Designing a minibinder for a UvrD-like helicase ATP-binding domain-containing protein

Target sequence: MAKQVILAVAGAGKTYHICHSIDPKKKNLILAFTHENINNIQKELCHAFGKVPQCTTISTFDAFVYRELILPYEPSIGEHFSFPKFRSNGICMIDPPRKTFTINGKCLANPKYKPKNQFAHYITPEKQYYCANLSELILHIKKNGSSLIKRLVERIRFFYDNVLIDEFQDFREFDYDLIIKLSQRLENVTLVGDFFQHSVSGTNNSGKPFKKKSTEVSYNDFVDELRSLGFDIDTKTLTKSRRCSNEVCRYVSDKLGIEISSSGINQGSVFWIDKNADDILRNKDIVKLVYNDAAKYRFRAMNWSYSKGATLGAVCVILTKDFENLAKDSFTTTGIPASTINKLYVAMTRSCGNLFLMKHSTFQRLRNYYKK

Starting binder, 64 residues: MYSEEEIKILKTALFEAENNLAEGDEALLKFNFGGETYRIDLSDEKEKKEFIKFAKEILKEAEK

Modelled complex:
Amino acid sequence: MAKQVILAVAGAGKTYHICHSIDPKKKNLILAFTHENINNIQKELCHAFGKVPQCTTISTFDAFVYRELILPYEPSIGEHFSFPKFRSNGICMIDPPRKTFTINGKCLANPKYKPKNQFAHYITPEKQYYCANLSELILHIKKNGSSLIKRLVERIRFFYDNVLIDEFQDFREFDYDLIIKLSQRLENVTLVGDFFQHSVSGTNNSGKPFKKKSTEVSYNDFVDELRSLGFDIDTKTLTKSRRCSNEVCRYVSDKLGIEISSSGINQGSVFWIDKNADDILRNKDIVKLVYNDAAKYRFRAMNWSYSKGATLGAVCVILTKDFENLAKDSFTTTGIPASTINKLYVAMTRSCGNLFLMKHSTFQRLRNYYKK
Amino acid sequence: MYSEEEIKILKTALFEAENNLAEGDEALLKFNFGGETYRIDLSDEKEKKEFIKFAKEILKEAEK
């Protein structure tokens, strides 16, 4: 066992692989980005072993960092900022003040912002850690040729034999940097993710590891970077979707340039919707995937980004203007941001049955009849 | 009596005391437990042994 990254495709069974590949007698640490991911891991461990193995710990990354990497070292962290008896009152889920804002295209300094060398950058006046800055805080602590990272690695090695991180593409900036620095010093680490599902949630898709100076990082550049950091890269184990049909996978590959193939477990075809659009919108058995504002429509809908992680039956993806010409042989993704392409990839790969596609222009003819 | 978070803190402190992992020239182990801030001098063998005994007793009771 070594330091590895497993790069998967949508529906390839990342969580299944993680849960069925561990040794239940070892001290396993399984980390994921969301509570929904954690719930799925718990279910799958129960399928694999009859229960969550007693020596296996499952946590969100943020909860792990707070409870196991921050709290045990709290006086040392406080002392770095001249507060040697600091005791926190928990975490704050509200984001810290940004350094600047933009008002009418004008960039203004935020007077509430506190610089990184002040403790107030990392904690609220009520002595709560900003959840968003936990990894930055750890990475900031450096003293006399020794860093907090070294102590944290020794702690992790003592309590855990094996570290696995699911949904690795969801970790950005300081979270990414912290994972890399810890992983480089650990003996048994497995990072599992789908590169093409990065940057699909939230409003901010800038930064490490998926952008460098506003330039998109390619799949190959991402792989090369991880190899240079000492990871073995597995691009072959999780390459077949257990969710999507052969036809859906072929359509995604042909149109989005994202390599995905089907295991053949599920059947389904790709259908373009025009004359029967009203029937599809009224069909309660078909989830409509819209780019935004799903709650504002009188039909069963979900936003493209919020569908991430879901397995749905038949779906109808309602396209945006960027993809108006998706059906044409001449269509390319040239000029479309990676985050936008990845959101459509997520939406098109939710179906375990038929995939219906509706042009932007087709939906616009009907949109006002279905708004609440 | 003690939260899961406090038990984890104490387990970490015990591990660091048993392995002499305190930072810097001071050899001080620093942690918050039970509403108090502790500073244990790991270079003082008597103080270290007393802390280890204290921590083990609490952790044993917490497992009942």
């Amino acid at each position: 066992m070594a330091k590895q990254v497993i790069l998967a495709v949508a529906g390839a069974g990342k969580t299944y692989h993680i849960c069925h590949s561990i040794d239940p007698k070892k001290k396993n640490l399984i980390l994921a980005f969301t509570h929904e991911n954690i719930n799925n891991i718990q279910k799958e461990l129960c399928h694999a072993f009859g229960k969550v193995p007693q020596c296996t710990t499952i946590s969100t990354f943020d909860a792990f960092v707070y409870r196991e990497l921050i709290l045990p070292y709290e006086p040392s962290i406080g002392e770095h900022f001249s507060f040697p008896k600091f005791r926190s009152n928990g975490i704050c889920m509200i984001d810290p003040p940004r350094k600047t804002f933009t008002i009418n295209g004008k960039c203004l300094a935020n007077p509430k912002y506190k610089p990184k060398n002040q403790f107030a950058h990392y904690i609220t006046p009520e002595k709560q850690y900003y959840c968003a800055n936990l990894s930055e805080l750890i990475l900031h602590i450096k003293k006399n040729g020794s860093s907090l990272i070294k102590r944290l690695v020794e702690r992790i090695r003592f309590f855990y034999d094996n570290v696995l991180i699911d949904e690795f593409q969801d970790f950005r900036e300081f979270d990414y940097d912290l994972i890399i620095k810890l992983s480089q010093r650990l003996e048994n680490v497995t990072l599992v993710g789908d590169f093409f599902q990065h940057s699909v949630s939230g409003t901010n898709n800038s930064g490490k590891p998926f952008k460098k100076k506003s330039t998109e990082v390619s799949y190959n550049d991402f792989v090369d970077e991880l190899r240079s950091l000492g990871f073995d890269i597995d691009t072959k184990t999780l390459t077949k979707s257990r969710r999507c049909s052969n036809e859906v996978c072929r359509y995604v590959s042909d149109k989005l340039g994202i390599e995905i193939s089907s295991s053949g477990i599920n059947q389904g075809s790709v259908f373009w919707i025009d004359k029967n659009a009203d029937d599809i919108l009224r069909n309660k058995d078909i989830v409509k995937l819209v780019y935004n504002d799903a709650a504002k429509y009188r039909f069963r809908a979900m936003n493209w980004s919020y569908s991430k992680g879901a397995t749905l039956g038949a779906v109808c993806v309602i396209l945006t203007k960027d993809f108006e010409n998706l059906a044409k042989d001449s269509f390319t993704t040239t000029g479309i941001p990676a985050s936008t392409i990845n959101k459509l990839y997520v939406a098109m790969t939710r179906s375990c049955g038929n995939l219906f596609l509706m042009k932007h222009s087709t939906f616009q003819r009907l949109r006002n009849y279905y708004k609440k | 009596m003690y939260s899961e978070e406090e038990i984890k803190i104490l387990k970490t402190a015990l591990f660091e005391a048993e392995n002499n992992l305190a930072e810097g020239d001071e050899a001080l182990l620093k942690f918050n437990f039970g509403g108090e801030t502790y500073r244990i001098d790991l270079s003082d063998e008597k103080e270290k042994k007393e802390f280890i005994k204290f921590a083990k007793e609490i952790l044993k009771e917490a497992e009942k």

The site is mostly helical. The binder's first helix lies across target residues 67–73 and 151–160, while two binder strands meet residues 74–87. All structures and changes in binding described here are computed, not measured.

Step 1. Does E5Q+E26P gain or lose affinity relative to the starting design? Prediction: It gains affinity. In the binder's helix, Q5 trades a salt bridge with target R67 for a hydrogen bond to that residue's backbone, and still rests against target L71. Loop position 26 makes no lasting contact before or after, so proline may act by stiffening the loop. Either substitution could be responsible, and the pair becomes the current lead.

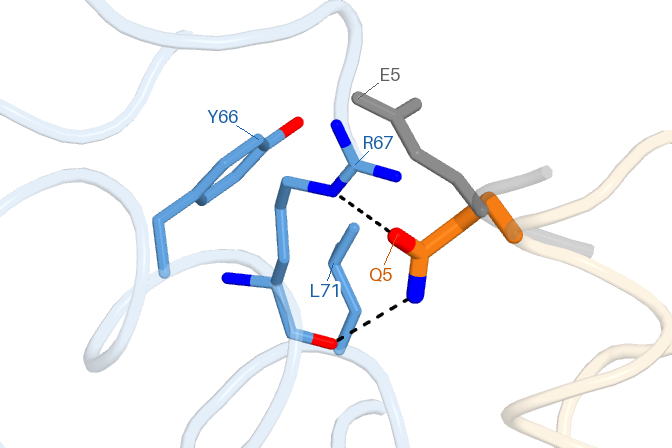
E5Q beside target Y66, R67 and L71, with the old side chain gray, the new one orange and target residues blue. Only one of the repeated predictions is pictured each time, with dashes for its possible hydrogen bonds; some don't hold up in repeat predictions, and the text doesn't count them.

Step 2. Is N32Q+T37E an improvement over the current lead? Prediction: No, it is far weaker, with no reliable binding pose. On the strands, N32 hydrogen-bonds to target E74 and the F86 backbone, while T37 lies against target P75 and K85. Longer side chains may not fit this close approach.

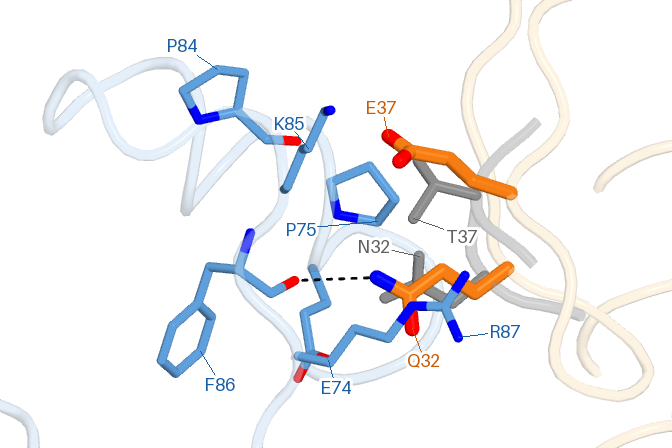
N32Q+T37E with target E74, P75 and P84–R87.

Step 3. Does T12A+F31Y hold onto the target as well as the current lead? Prediction: No, much less well, and its placement becomes uncertain. Helix residue T12 nestles against target P72, Y73 and R155, hydrogen-bonding to the arginine, whereas strand residue F31 only grazes the target. Alanine's lack of a hydroxyl is a plausible cause, though it is not tested alone.

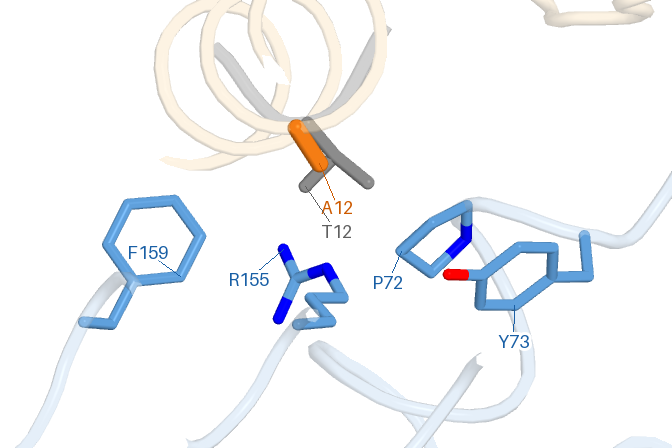
T12A with target P72, Y73, R155 and F159.

Step 4. What does E16L+E23H do to target engagement? Prediction: Probably much weaker engagement, with no convincing pose. Helix residue E16 hydrogen-bonds to target Y73 and forms a salt bridge with target R151, and leucine can do neither. Loop residue E23 merely brushes target S146, so suspicion falls mainly on position 16.

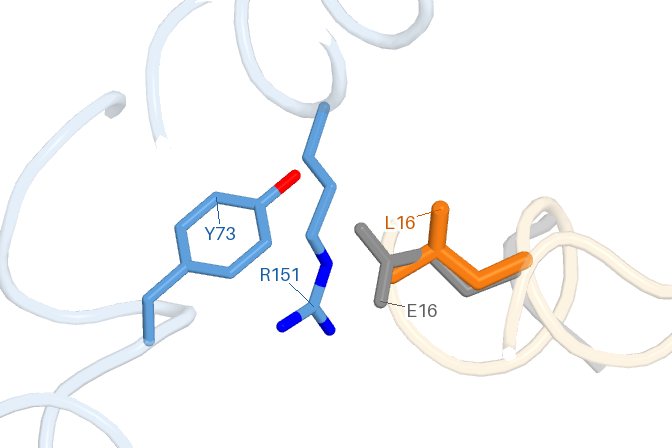
E16L overlaid on the earlier pose, with target Y73 and R151.

Step 5. After K11W+E16Q, how well does the binder bind? Prediction: Probably far less well, and in a different pose. Helix residue K11 touches target F159, while W11 spreads across target Y73, E154, R155, F158 and F159. Uncharged Q16, however, loses its links to target Y73 and R151. A broader contact at one position need not make a better interface.

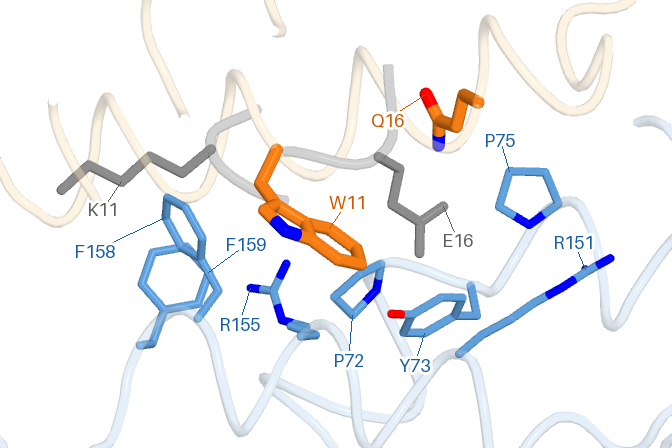
K11W+E16Q with target P72, Y73, P75, R151, R155, F158 and F159.

Step 6. Does L29M+R39K gain or lose affinity relative to the current lead? Prediction: It loses affinity. Strand residue R39 hydrogen-bonds to the backbone of target P84, which the shorter lysine may struggle to reach. M29 gives up leucine's faint contact with target R151, and binder T12 no longer rests on target Y73.

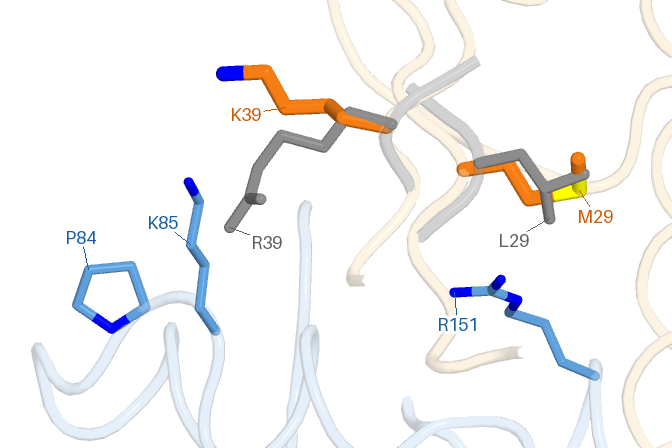
L29M+R39K with target P84, K85 and R151.

Step 7. Is F15I+G35E an improvement over the current lead? Prediction: No, it is a large step backward, leaving no trustworthy pose. Helix residue F15 lies against target E154 and F158, and isoleucine, branched close to its backbone, may fit there poorly. G35, which skims target R87, may also give its loop a geometry that glutamate resists.

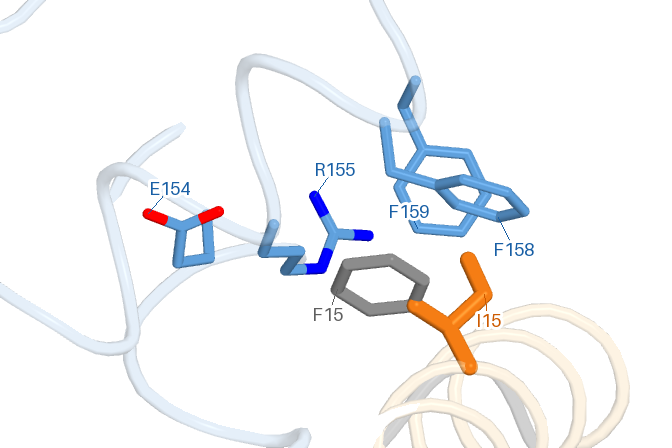
F15I overlaid on the earlier pose, with target E154, R155, F158 and F159.

Step 8. Does K30L+E36K hold onto the target as well as the current lead? Prediction: Yes, and even better. Strand residue L30 surrenders lysine's salt bridge with target E79 but still sits against target P75 and E79, where a nonpolar side chain may suit the proline ring. Position 36, on the other strand, only grazes target R87 with either charge. The contacts do not settle which substitution helps, and both join the current lead.

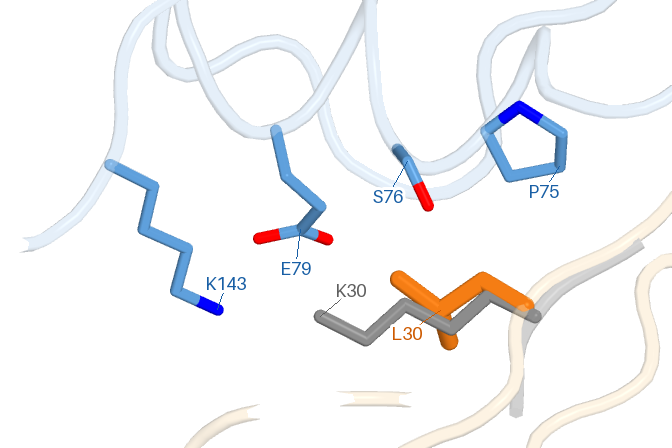
K30L with target P75, S76, E79 and K143.

Step 9. What does K8E+F15K do to target engagement? Prediction: Probably much weaker engagement, without a dependable pose. Helix residue K8 forms a salt bridge with target E68, which glutamate would repel. Lysine at 15 would also bring a charge up against the nonpolar ring of target F158.

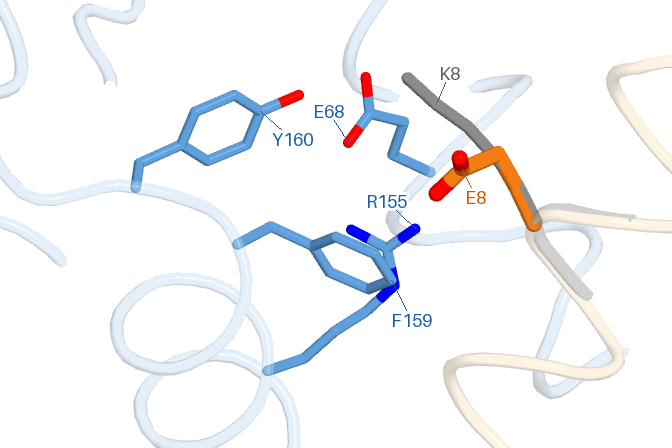
K8E overlaid on the earlier pose, with target E68, R155, F159 and Y160.

Step 10. After K8L+I9A, how well does the binder bind? Prediction: Probably far less well. L8 still touches target E68 but cannot form the salt bridge. Next along the helix, I9 covers target L71 and P72, whereas A9 scarcely reaches the proline. Binder E23 also loses a hydrogen bond to target S146, and a salt bridge gained between binder R39 and target E79 apparently cannot compensate.

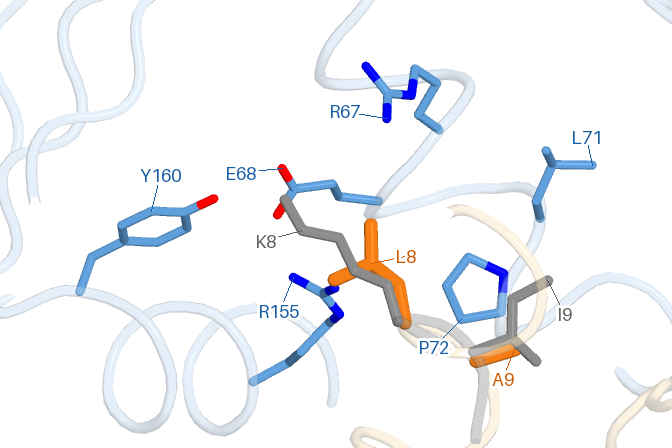
K8L+I9A with target R67, E68, L71, P72, R155 and Y160.

Step 11. Does F15Q+L30I gain or lose affinity relative to the current lead? Prediction: It loses a great deal, and no pose is credible. Glutamine puts a polar amide where F15 meets target F158, while isoleucine reshapes the contact with target P75 and E79. Either could be at fault.

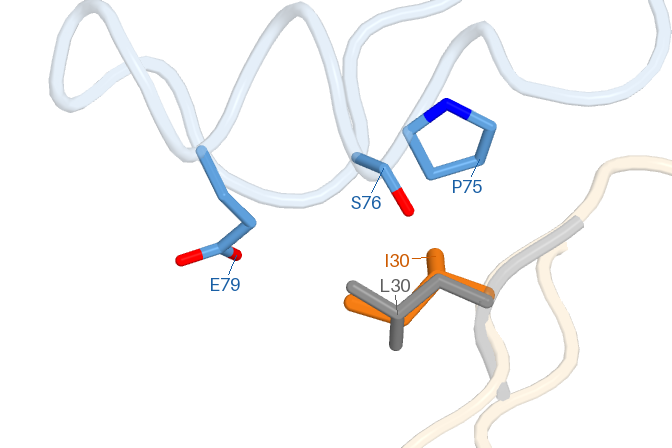
L30I overlaid on the earlier pose, with target P75, S76 and E79.

Step 12. Is K8R+F15L an improvement over the current lead? Prediction: Yes, an improvement. R8 keeps the salt bridge with target E68 and, despite the like charge of target R155 nearby, also leans on F159 and hydrogen-bonds to Y160. L15 leaves target E154 but stays on F158. Binder K11 now reaches target F158 and binder L30 reaches target S76, though binder E16 rests less closely on target Y73. Arginine's longer reach may explain the gain, but the substitutions come together, and both enter the current lead.

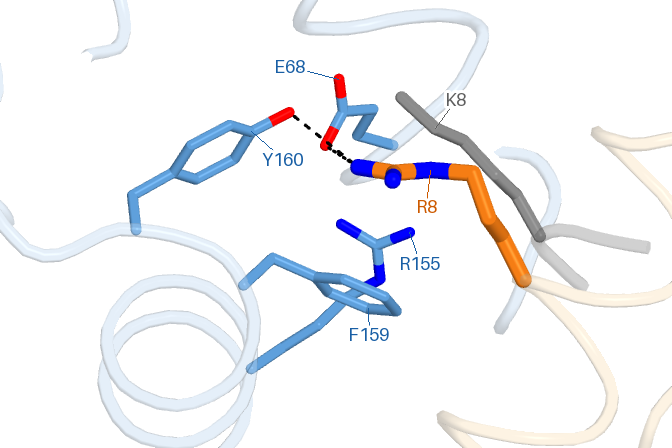
K8R with target E68, R155, F159 and Y160.

Step 13. Does R8W+L15S hold onto the target as well as the current lead? Prediction: No, much less well, with no clear pose. Tryptophan cannot supply the charge that pairs with target E68, and small, polar serine probably leaves target F158 uncovered.

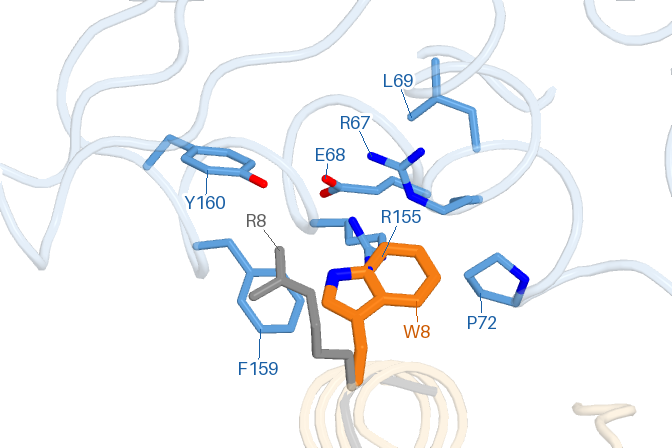
R8W overlaid on the earlier pose, with target R67, E68, L69, P72, R155, F159 and Y160.

Step 14. What does E16K+L21V do to target engagement? Prediction: Probably much weaker engagement, with the placement unresolved. Lysine would face target R151 with a like charge, replacing the salt bridge made by E16. In the loop, valine shortens the side chain that meets target E154.

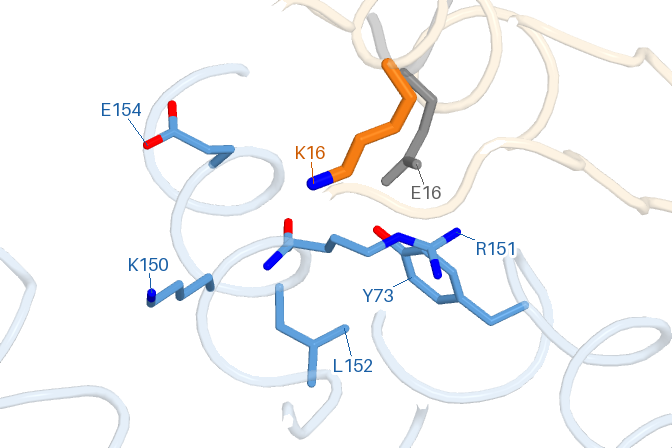
E16K overlaid on the earlier pose, with target Y73, K150, R151, L152 and E154.

Step 15. After Q5W+G24R, how well does the binder bind? Prediction: Probably far less well. W5 lies on target R67 and L71 but loses the backbone hydrogen bond, while loop position 24 still only skims target K143. Binder T12 leaves target P72, and binder E16 and N32 lose hydrogen bonds to target Y73 and F86. New contacts form with target E79, R87 and E154, but the added bulk may unsettle the overall fit.

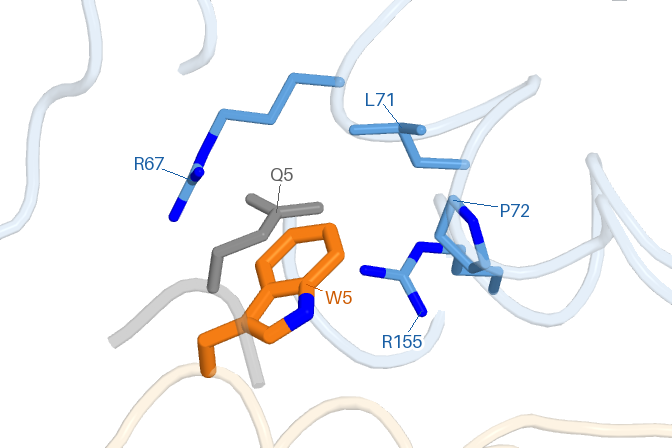
Q5W with target R67, L71, P72 and R155.

The best design comes from step 12 and carries E5Q+K8R+F15L+E26P+K30L+E36K. It is predicted to bind far better than the start, with a confidently modelled interface.

Final binder: MYSEQEIRILKTALLEAENNLAEGDPALLLFNFGGKTYRIDLSDEKEKKEFIKFAKEILKEAEK

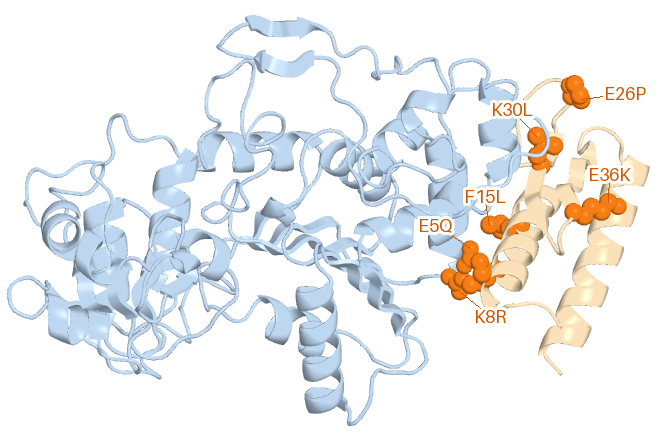
The final complex, with the target pale blue, the binder pale orange and side chains that differ from the start as orange spheres.

What does this target want? Since every step pairs substitutions, preferences at single positions remain inferences. Along the binder's helix, the predictions favor a positive charge at 8, with arginine spanning target E68 and Y160, and glutamate at 16 for target Y73 and R151. Between them, they favor isoleucine at 9 on target L71 and P72, threonine at 12 to hydrogen-bond to target R155, and leucine or phenylalanine at 15 on target F158. Glutamine suits position 5, beside the target's R67 backbone. On the strands, they favor leucine at 30 over target P75, asparagine at 32 for the target's F86 backbone, and compact threonine at 37.

The predictions argue against neutralizing or reversing the charges at 8 and 16, shrinking 9 or 12, lengthening 32 and 37, and placing isoleucine or a polar residue at 15. Tryptophan at 5, 8 or 11 appears only in designs predicted to bind far more weakly.